User: What is the target, and where does the binder sit?

Expert: The target is an L,D-TPase catalytic domain-containing protein from Cutibacterium. The binder, an antibody Fv, is modelled against a surface made mostly of strands and loops. All structures and binding effects here come from evaluating computer-built complexes, not from measurement.

User: Here are the sequences, with antibody residues numbered sequentially along each chain.

Target: MKGAKVACASKADRKLRYMENGKVIAEFDARFGAPGTQTRNGVFKVYMKHQNHYSTIYHVTMPYAMFFDGGEAIHYSADFARYGWAHGSGGCINVRDMNAARWLWNKIPVGTKVVVY

Starting design: VH: QVQLVESGGGVVRPGRSLRLSCAASGFDFSIRIMNWVRQAPGKGLEWVAYITPFSNSIYYRDSVKGRFTISRDDSKNTLYLQMNSLRTEDTAVYYCARGLWDGFPGFGDKNLKDVWGLGTTVTVSS VL: DIVMTQSPLSLSVTPGEPASISCRSSQSLLADYGANLLDWYLQKPGHSPQLLIYLASNRFSGVPDRFSGSGSGTEYTLKISRVEAEDVGVYYCMQFLRRLYTFGQGTKLEIK

Structure prediction before any mutation:
């Protein structure tokens, strides 16, 4: 029987939770899109992963990126690490602990469900 | 070497259906946003629909919602547009266009069309 | 819905002279993260459209530096510093705010 892996992102709780078989395995602080660029609610699948993604359009690095809808990804953000919730992202789900982002990146394969609410 | 080739256009009466295909080659189709854009004879460009990787999100212009269905088959590197209940105002050249993806916030809100096919013509007339 | 209005709709230019095309939106295209969500496309006669300028002011790869874009909010301009014969075609601005794409009606550039 295959274990069900899910990344659950609660905007209200400001948390990203990694789950297996309905159980929370790990929980991380998360930052979401600011008003006007809010992270979309829904159920998505990780379609691509980049260990150290560089945006050539915006000139920004997105470590441990797990893309789940177009350009929206779960990734480590140095800005979130430095400033916390002082402002939001442009739509991505940010993790502020590099080791946490690395851990999650190594846990979830392409095809893993991402639930945003 | 990057190429998009549309097919499936034709002449049909109002109320009928057509299915357009867009065969992609020379790039990793499975990670790109794909678009349909149309151009009526003598008119400007009009976006129709787009679909994100894994069909995670699908969007339509209002005038085609409920009648058109965009889909993708990543195993065949092919984009589709199923057009039902066709109307005369759907007459156009239909282009397949690849979205430029760069992974920054708002990319789902930003879908640059960096590669276009040559188009396939749909004519809806009595 | 966001309405994109281009001006002029037609432009005849002597080779070597500058050209300027305006695009106005019915609401601001400035995103919260500071990007202007406005692109420019060119459709040459008998060809598919091609991307020229993205995010208001960035030239796409291979676009000559005589093309420049500027503007913010509701007002955007495409300039060609010296028009060449290969610049003939229809220029479209396009907005992308909240997943809804809207093209302007097009500006036809011709050589005198």
């Amino acid at each position: 029987m295959k274990g069900a892996k899910v990344a659950c992102a609660s905007k209200a709780d400001r948390k990203l939770r990694y789950m297996e078989n309905g159980k929370v395995i790990a929980e991380f602080d998360a930052r979401f899109g600011a008003p006007g660029t809010q992270t979309r609610n829904g159920v998505f699948k990780v379609y691509m992963k980049h260990q150290n993604h560089y945006s050539t359009i915006y000139h920004v690095t997105m470590p441990y990126a797990m893309f789940f809808d177009g350009g929206e990804a779960i990734h480590y953000s140095a800005d979130f690490a430095r400033y916390g919730w002082a402002h939001g992202s442009g739509g991505c789900i940010n993790v502020r602990d590099m080791n946490a982002a690395r851990w999650l990146w190594n846990k979830i394969p392409v095809g893993t469900k991402v639930v945003v609410y | 070497q990057v190429q998009l080739v549309e097919s499936g256009g034709g002449v049909v009466r109002p109320g009928r259906s057509l299915r357009l295909s867009c065969a992609a080659s020379g790039f990793d189709f499975s990670i790109r946003i794909m678009n349909w854009v149309r151009q009526a004879p003598g008119k400007g460009l009009e976006w129709v629909a787009y679909i994100t990787p894994f069909s995670n999100s699908i969007y339509y212009r209002d005038s085609v919602k409920g009648r058109f269905t965009i889909s993708r088959d990543d195993s065949k590197n092919t984009l589709y547009l199923q057009m039902n209940s066709l109307r005369t105002e759907d007459t156009a050249v239909y282009y397949c266009a690849r979205g430029l993806w760069d992974g920054f916030p708002g990319f789902g809100d930003k879908n640059l069309k960096d590669v276009w096919g040559l188009g396939t013509t749909v004519t809806v007339s009595s | 819905d966001i309405v994109m209005t281009q001006s002029p709709l037609s432009l005849s230019v002597t080779p070597g002279e500058p050209a300027s095309i305006s695009c106005r939106s019915s609401q601001s295209l400035l995103a919260d993260y500071g990007a202007n969500l406005l692109d420019w496309y060119l459709q040459k006669p008998g060809h598919s459209p091609q991307l020229l300028i993205y995010l208001a002011s960035n030239r796409f790869s291979g676009v000559p530096d005589r093309f420049s874009g500027s503007g913010s909010g509701t007002e955007y301009t495409l300039k060609i510093s010296r028009v060449e014969a290969e610049d003939v075609g229809v220029y479209y601005c396009m907005q992308f705010l909240r997943r809804l794409y809207t093209f302007g009606q097009g500006t036809k550039l011709e050589i005198k």

Light Asp32, in CDR-L1, only grazes target Ala34, Pro35, Gly36 and Thr37. Does light Asp32 to Val make a weaker or stronger partner?

Expert: A much stronger one, by prediction, and it becomes the current lead. Valine also makes only glancing contact, with target Ala34, Thr37 and Gly90, while heavy Asn56 gains packing against target Asp69. The benefit may come from removing a charge that is costly to shield from water.

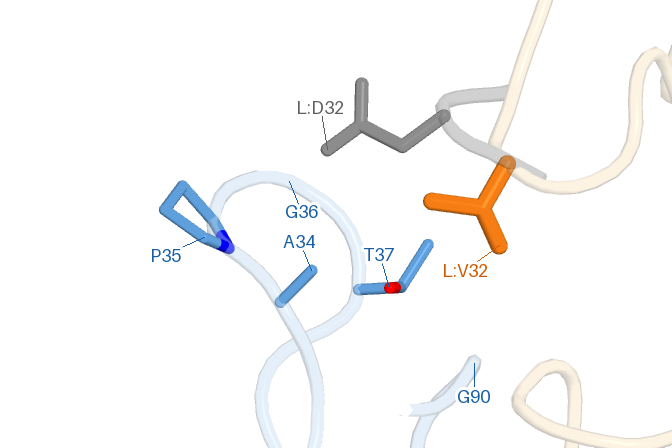
Light Asp32 to Val, with the old side chain gray, the new one orange, and target Ala34, Pro35, Gly36, Thr37 and Gly90 blue. Throughout, dashed lines are the polar contacts of just the one model drawn; some don't hold up in repeat predictions, and the text doesn't count them.

User: Heavy Tyr59, in CDR-H2, brushes target Arg40. True or false: heavy Tyr59 to Val would favor binding.

Expert: True, in the prediction, so this mutation is carried forward too. Valine itself hardly reaches target Arg40, but heavy Tyr50 now hydrogen bonds to that arginine and heavy Ser57 rests against it. Removing the bulky ring probably lets these neighbors engage it.

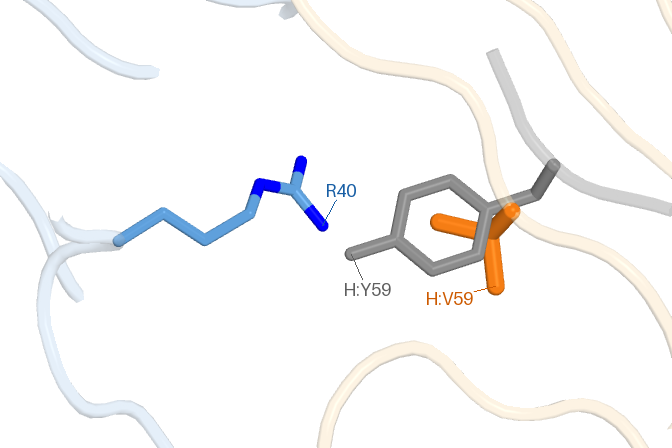
Heavy Tyr59 to Val, beside target Arg40.

User: Heavy Tyr50 has that bond to target Arg40. Light Arg99, in CDR-L3, lies against the same arginine, bonds to the backbone of target Gln38 and forms a salt bridge with target Glu72. Does a variant with heavy Tyr50 to Glu and light Arg99 to Leu retain less affinity than the current lead?

Expert: Yes, its predicted affinity is far lower, and the lead stands. No reliable pose emerges, so the new contacts are unknown. Losing those polar bonds may outweigh any relief of repulsion between the arginines, but neither mutation can be singled out.

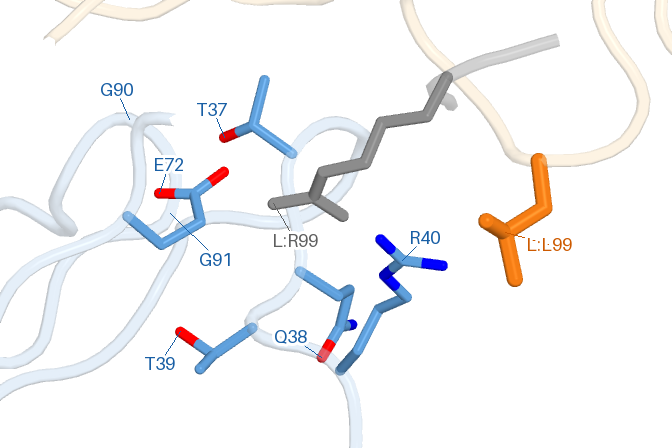
Light Arg99 to Leu, with target residues including Gln38, Arg40 and Glu72.

User: Heavy Asn56, in CDR-H2, sits against target Phe44 and Asp69 and hydrogen bonds to the backbone of target Lys45 and Phe68. Suppose heavy Asn56 to Thr were present. Would the antibody be a poorer binder?

Expert: Yes, it is predicted to be poorer, and the mutation is dropped. Threonine keeps only the contact with target Phe44, and heavy Thr52 loses its bond to target Asp69. Asparagine's amide can donate and accept hydrogen bonds at a reach that the shorter, branched threonine probably cannot match.

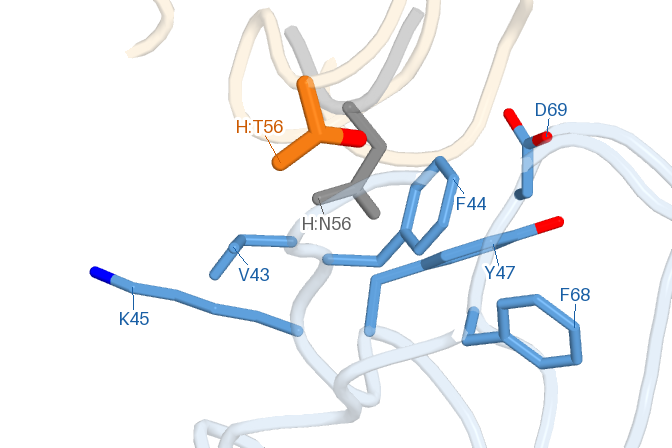
Heavy Asn56 to Thr, near target Phe44, Lys45, Phe68 and Asp69.

User: In the current lead, light Val32 skims target Ala34, Gly88, Ser89 and Gly90. Predict the effect of light Val32 to Thr on complex formation.

Expert: It is predicted to be strongly disfavored, so valine stays. Threonine lightly touches target Pro35 and Thr37 instead. Light Tyr33 loses its hydrogen bond to target Arg31, and light Leu97 comes off target Gly36. Threonine is shaped much like valine, and both it and aspartate fare much worse, which suggests a preference for a nonpolar side chain.

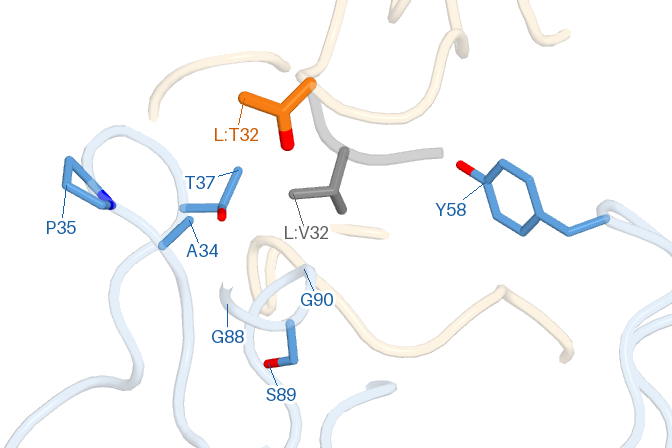
Light Val32 to Thr, with target Ala34, Pro35, Thr37 and Gly88 through Gly90.

User: Heavy Lys110, in CDR-H3, has no consistent target contact. Light Arg98, in CDR-L3, meets target Gly36 through packing and a hydrogen bond between backbones. I only have budget for variants that improve binding. Does heavy Lys110 to Asp with light Arg98 to Asn qualify?

Expert: It qualifies; predicted binding goes up, and both mutations join the current lead. Heavy Asp110 lies against target Gly71 and bonds to its backbone, while light Asn98 preserves the contacts with target Gly36. Light Arg99 also gains a bond to the backbone of target Thr37. The added bonds or the reduced positive charge could help, though the two mutations' contributions cannot be separated.

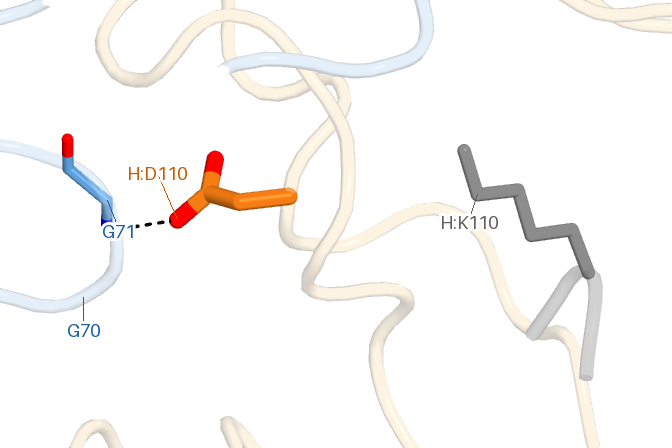
Heavy Lys110 to Asp by target Gly70 and Gly71, with the old binder laid onto the new pose.

User: Heavy Asp109, also in CDR-H3, makes no lasting contact with the target. Is the heavy Asp109 to Asn variant a weaker or stronger partner?

Expert: Apparently neither, as modelled, and the lead keeps aspartate. Asparagine adds a hydrogen bond to target Tyr58, but that may merely replace a bond to water.

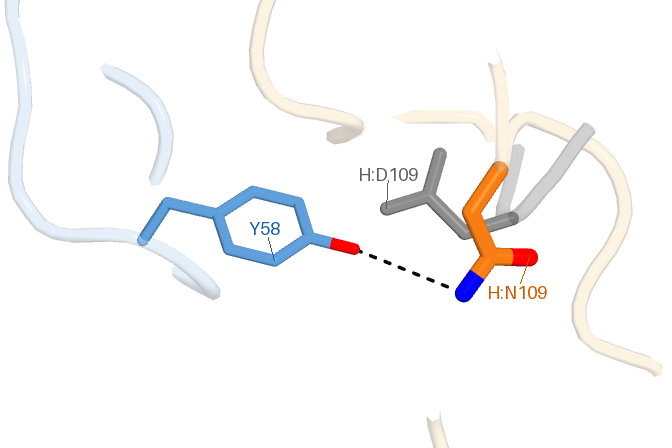
Heavy Asp109 to Asn, beside target Tyr58.

User: Heavy Phe54, in CDR-H2, leans on target Tyr47 and Val110, and heavy Gly103, in CDR-H3, just reaches target Ser55. True or false: heavy Phe54 to Gly with heavy Gly103 to Ser would favor binding.

Expert: False; the pair is predicted to disfavor binding and is set aside. Neither new residue holds a target contact. The pose shifts, and heavy Trp101 loses its packing against target Met48 and Phe67. Lost hydrophobic contact is a plausible cause, but this variant alone cannot assign it to either mutation.

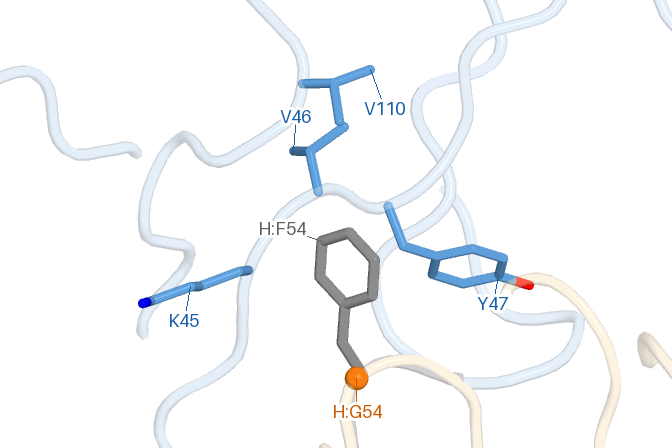
Heavy Phe54 to Gly, with target Lys45, Val46, Tyr47 and Val110.

User: Back to heavy Asp109, which has no stable partner on the target. Does heavy Asp109 to Ile retain less affinity than the current lead?

Expert: No, its computed affinity is about the same, and the lead is unchanged. Isoleucine settles against target Ile57 and Tyr58. Charged, polar and hydrophobic residues all perform alike here, so a new contact need not bring a net gain.

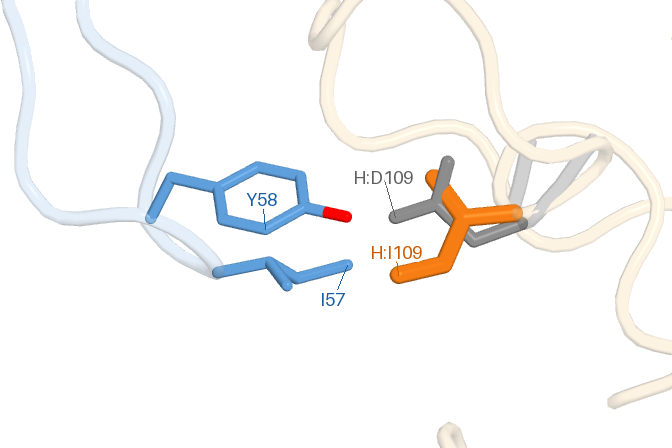
Heavy Asp109 to Ile, beside target Ile57 and Tyr58.

User: Heavy Ser57, in CDR-H2, hydrogen bonds to target Arg40 and Asp69 and nestles against that arginine. Suppose heavy Ser57 to Gly were present. Would binding be poorer?

Expert: Yes, far poorer in the prediction, so serine stays. Glycine has only faint contact with those two residues and neither hydrogen bond. The missing hydroxyl is the likely reason, and extra loop flexibility may add to the cost.

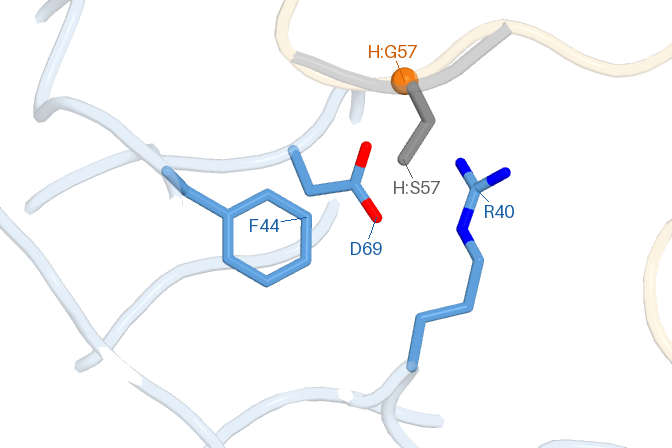
Heavy Ser57 to Gly, with target Arg40, Phe44 and Asp69.

User: Light Leu97, in CDR-L3, rests on target Gly36. What is the predicted effect of light Leu97 to Ala on complex formation?

Expert: Complex formation is expected to be strongly disfavored, and the lead keeps leucine. Alanine makes no consistent contact, and heavy Asp110 loses its hold on target Gly71. Leucine's bulk may both cover the target loop and support the antibody loops around it.

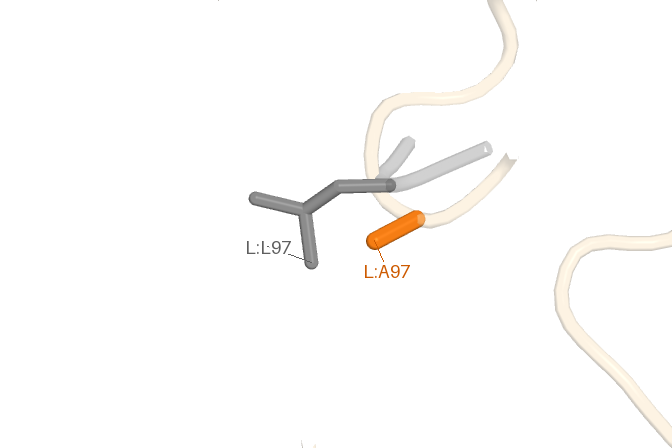
Light Leu97 to Ala, with the old binder laid onto the new pose and no target residue close enough to draw.

User: Consider heavy Ser57 again, with its bonds to target Arg40 and Asp69. If I only pay for improved binding, does heavy Ser57 to Ile qualify?

Expert: It doesn't; predicted binding falls sharply. Isoleucine presses against target Arg40 and Phe44 but makes neither bond. Heavy Thr52 also loses its bond to target Asp69, and heavy Asn56 its bond to target Lys45. Together with the glycine result, this suggests that the position needs a small hydroxyl side chain, which the lead retains.

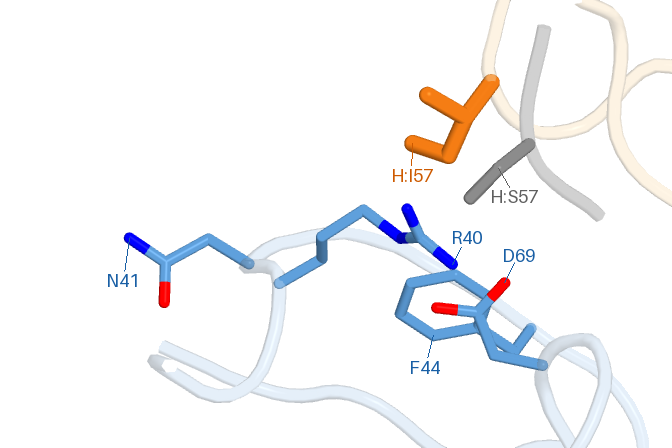
Heavy Ser57 to Ile, with target Arg40, Asn41, Phe44 and Asp69.

User: Heavy Asn56 still touches target Phe44 and Asp69 and bonds to the backbone of target Lys45 and Phe68. Now that the lead carries heavy Asp110 and light Asn98, does heavy Asn56 to Thr give a weaker or stronger partner?

Expert: A much weaker one, the prediction indicates, and it is again dropped. Threonine touches only target Phe44. Heavy Thr52 loses its bond to target Asp69, and heavy Ser57 lets go of target Arg40, so these CDR-H2 contacts seem to depend on one another.

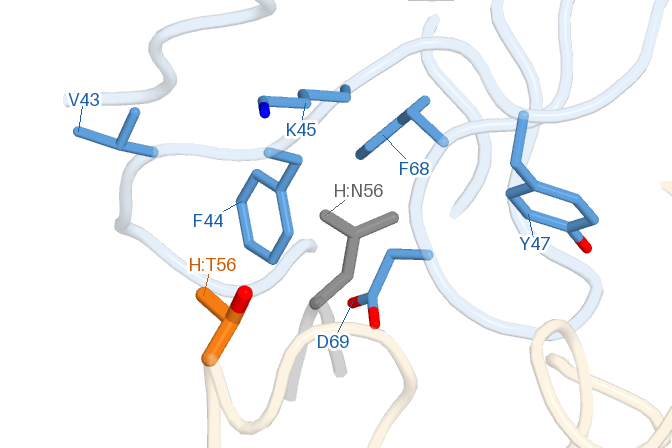
Heavy Asn56 to Thr, among target Val43, Phe44, Lys45, Tyr47, Phe68 and Asp69.

User: Starting from those same asparagine contacts, true or false: heavy Asn56 to Tyr would favor binding.

Expert: False; it is predicted to disfavor binding greatly, and asparagine stays. Tyrosine lies along target Lys45, Val46, Tyr47 and Gly111 without the backbone bonds. The antibody shifts, and heavy Tyr50 trades its bond to target Arg40 for one to target Asp69. As with threonine, packing apparently cannot replace the amide's bonds.

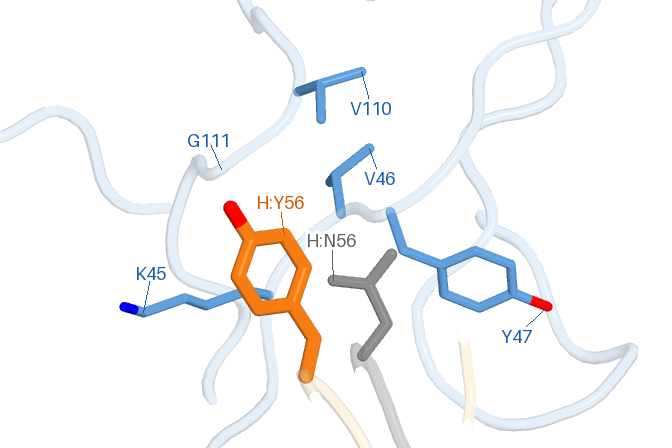
Heavy Asn56 to Tyr near target Lys45, Val46, Tyr47 and Gly111, with the old binder laid onto the new pose.

User: Heavy Phe54 sits against target Tyr47 and Val110. Does heavy Phe54 to Gly, on its own, retain less affinity than the current lead?

Expert: Yes, it is computed to retain less, so the lead stands. Glycine has no persistent target contact, and heavy Asn56 loses its packing against target Asp69. Removing the ring is thus costly even without heavy Gly103 to Ser, probably because it uncovers a hydrophobic patch.

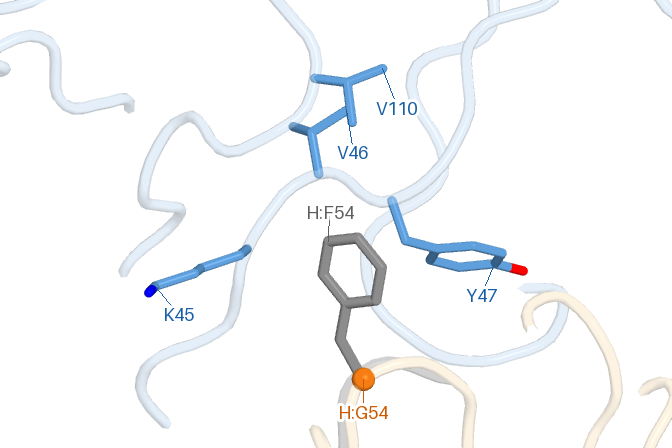
Heavy Phe54 to Gly, beside target Lys45, Val46, Tyr47 and Val110.

User: Which variant ranks highest overall?

Expert: The one combining heavy Tyr59 to Val, heavy Lys110 to Asp, light Asp32 to Val and light Arg98 to Asn. It is predicted to bind far better than the starting design, with a confidently modelled interface.

Final design: VH: QVQLVESGGGVVRPGRSLRLSCAASGFDFSIRIMNWVRQAPGKGLEWVAYITPFSNSIVYRDSVKGRFTISRDDSKNTLYLQMNSLRTEDTAVYYCARGLWDGFPGFGDDNLKDVWGLGTTVTVSS VL: DIVMTQSPLSLSVTPGEPASISCRSSQSLLAVYGANLLDWYLQKPGHSPQLLIYLASNRFSGVPDRFSGSGSGTEYTLKISRVEAEDVGVYYCMQFLNRLYTFGQGTKLEIK

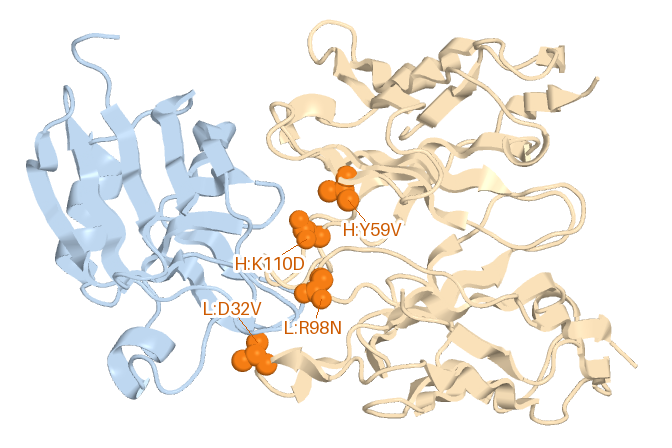
The whole final complex, with the target pale blue, the binder pale orange and side chains that differ from the start as orange spheres.

User: What does this target want from a binder?

Expert: The predictions favor a precise polar network in CDR-H2: an amide at heavy 56 for the backbone of target Lys45 and Phe68, and a small hydroxyl at heavy 57 for target Arg40 and Asp69. Heavy Tyr50 and Thr52 join that network, and valine suits heavy 59 better than tyrosine.

They also favor an aromatic ring at heavy 54 against target Tyr47 and Val110, and nonpolar valine at light 32 and leucine at light 97 by target Ala34 and Gly36. Heavy Asp110 and light Asn98 are favored as a pair. Heavy Trp101, heavy Phe107 and light Tyr33 make broad modelled contacts, though no variant tests them, while heavy 109 accepts aspartate, asparagine or isoleucine alike.

The predictions argue against polar residues at light 32, trimming heavy Phe54 or light Leu97, replacing heavy Tyr50 and light Arg99 together, and trading the hydrogen bonds of heavy Asn56 or Ser57 for bulk.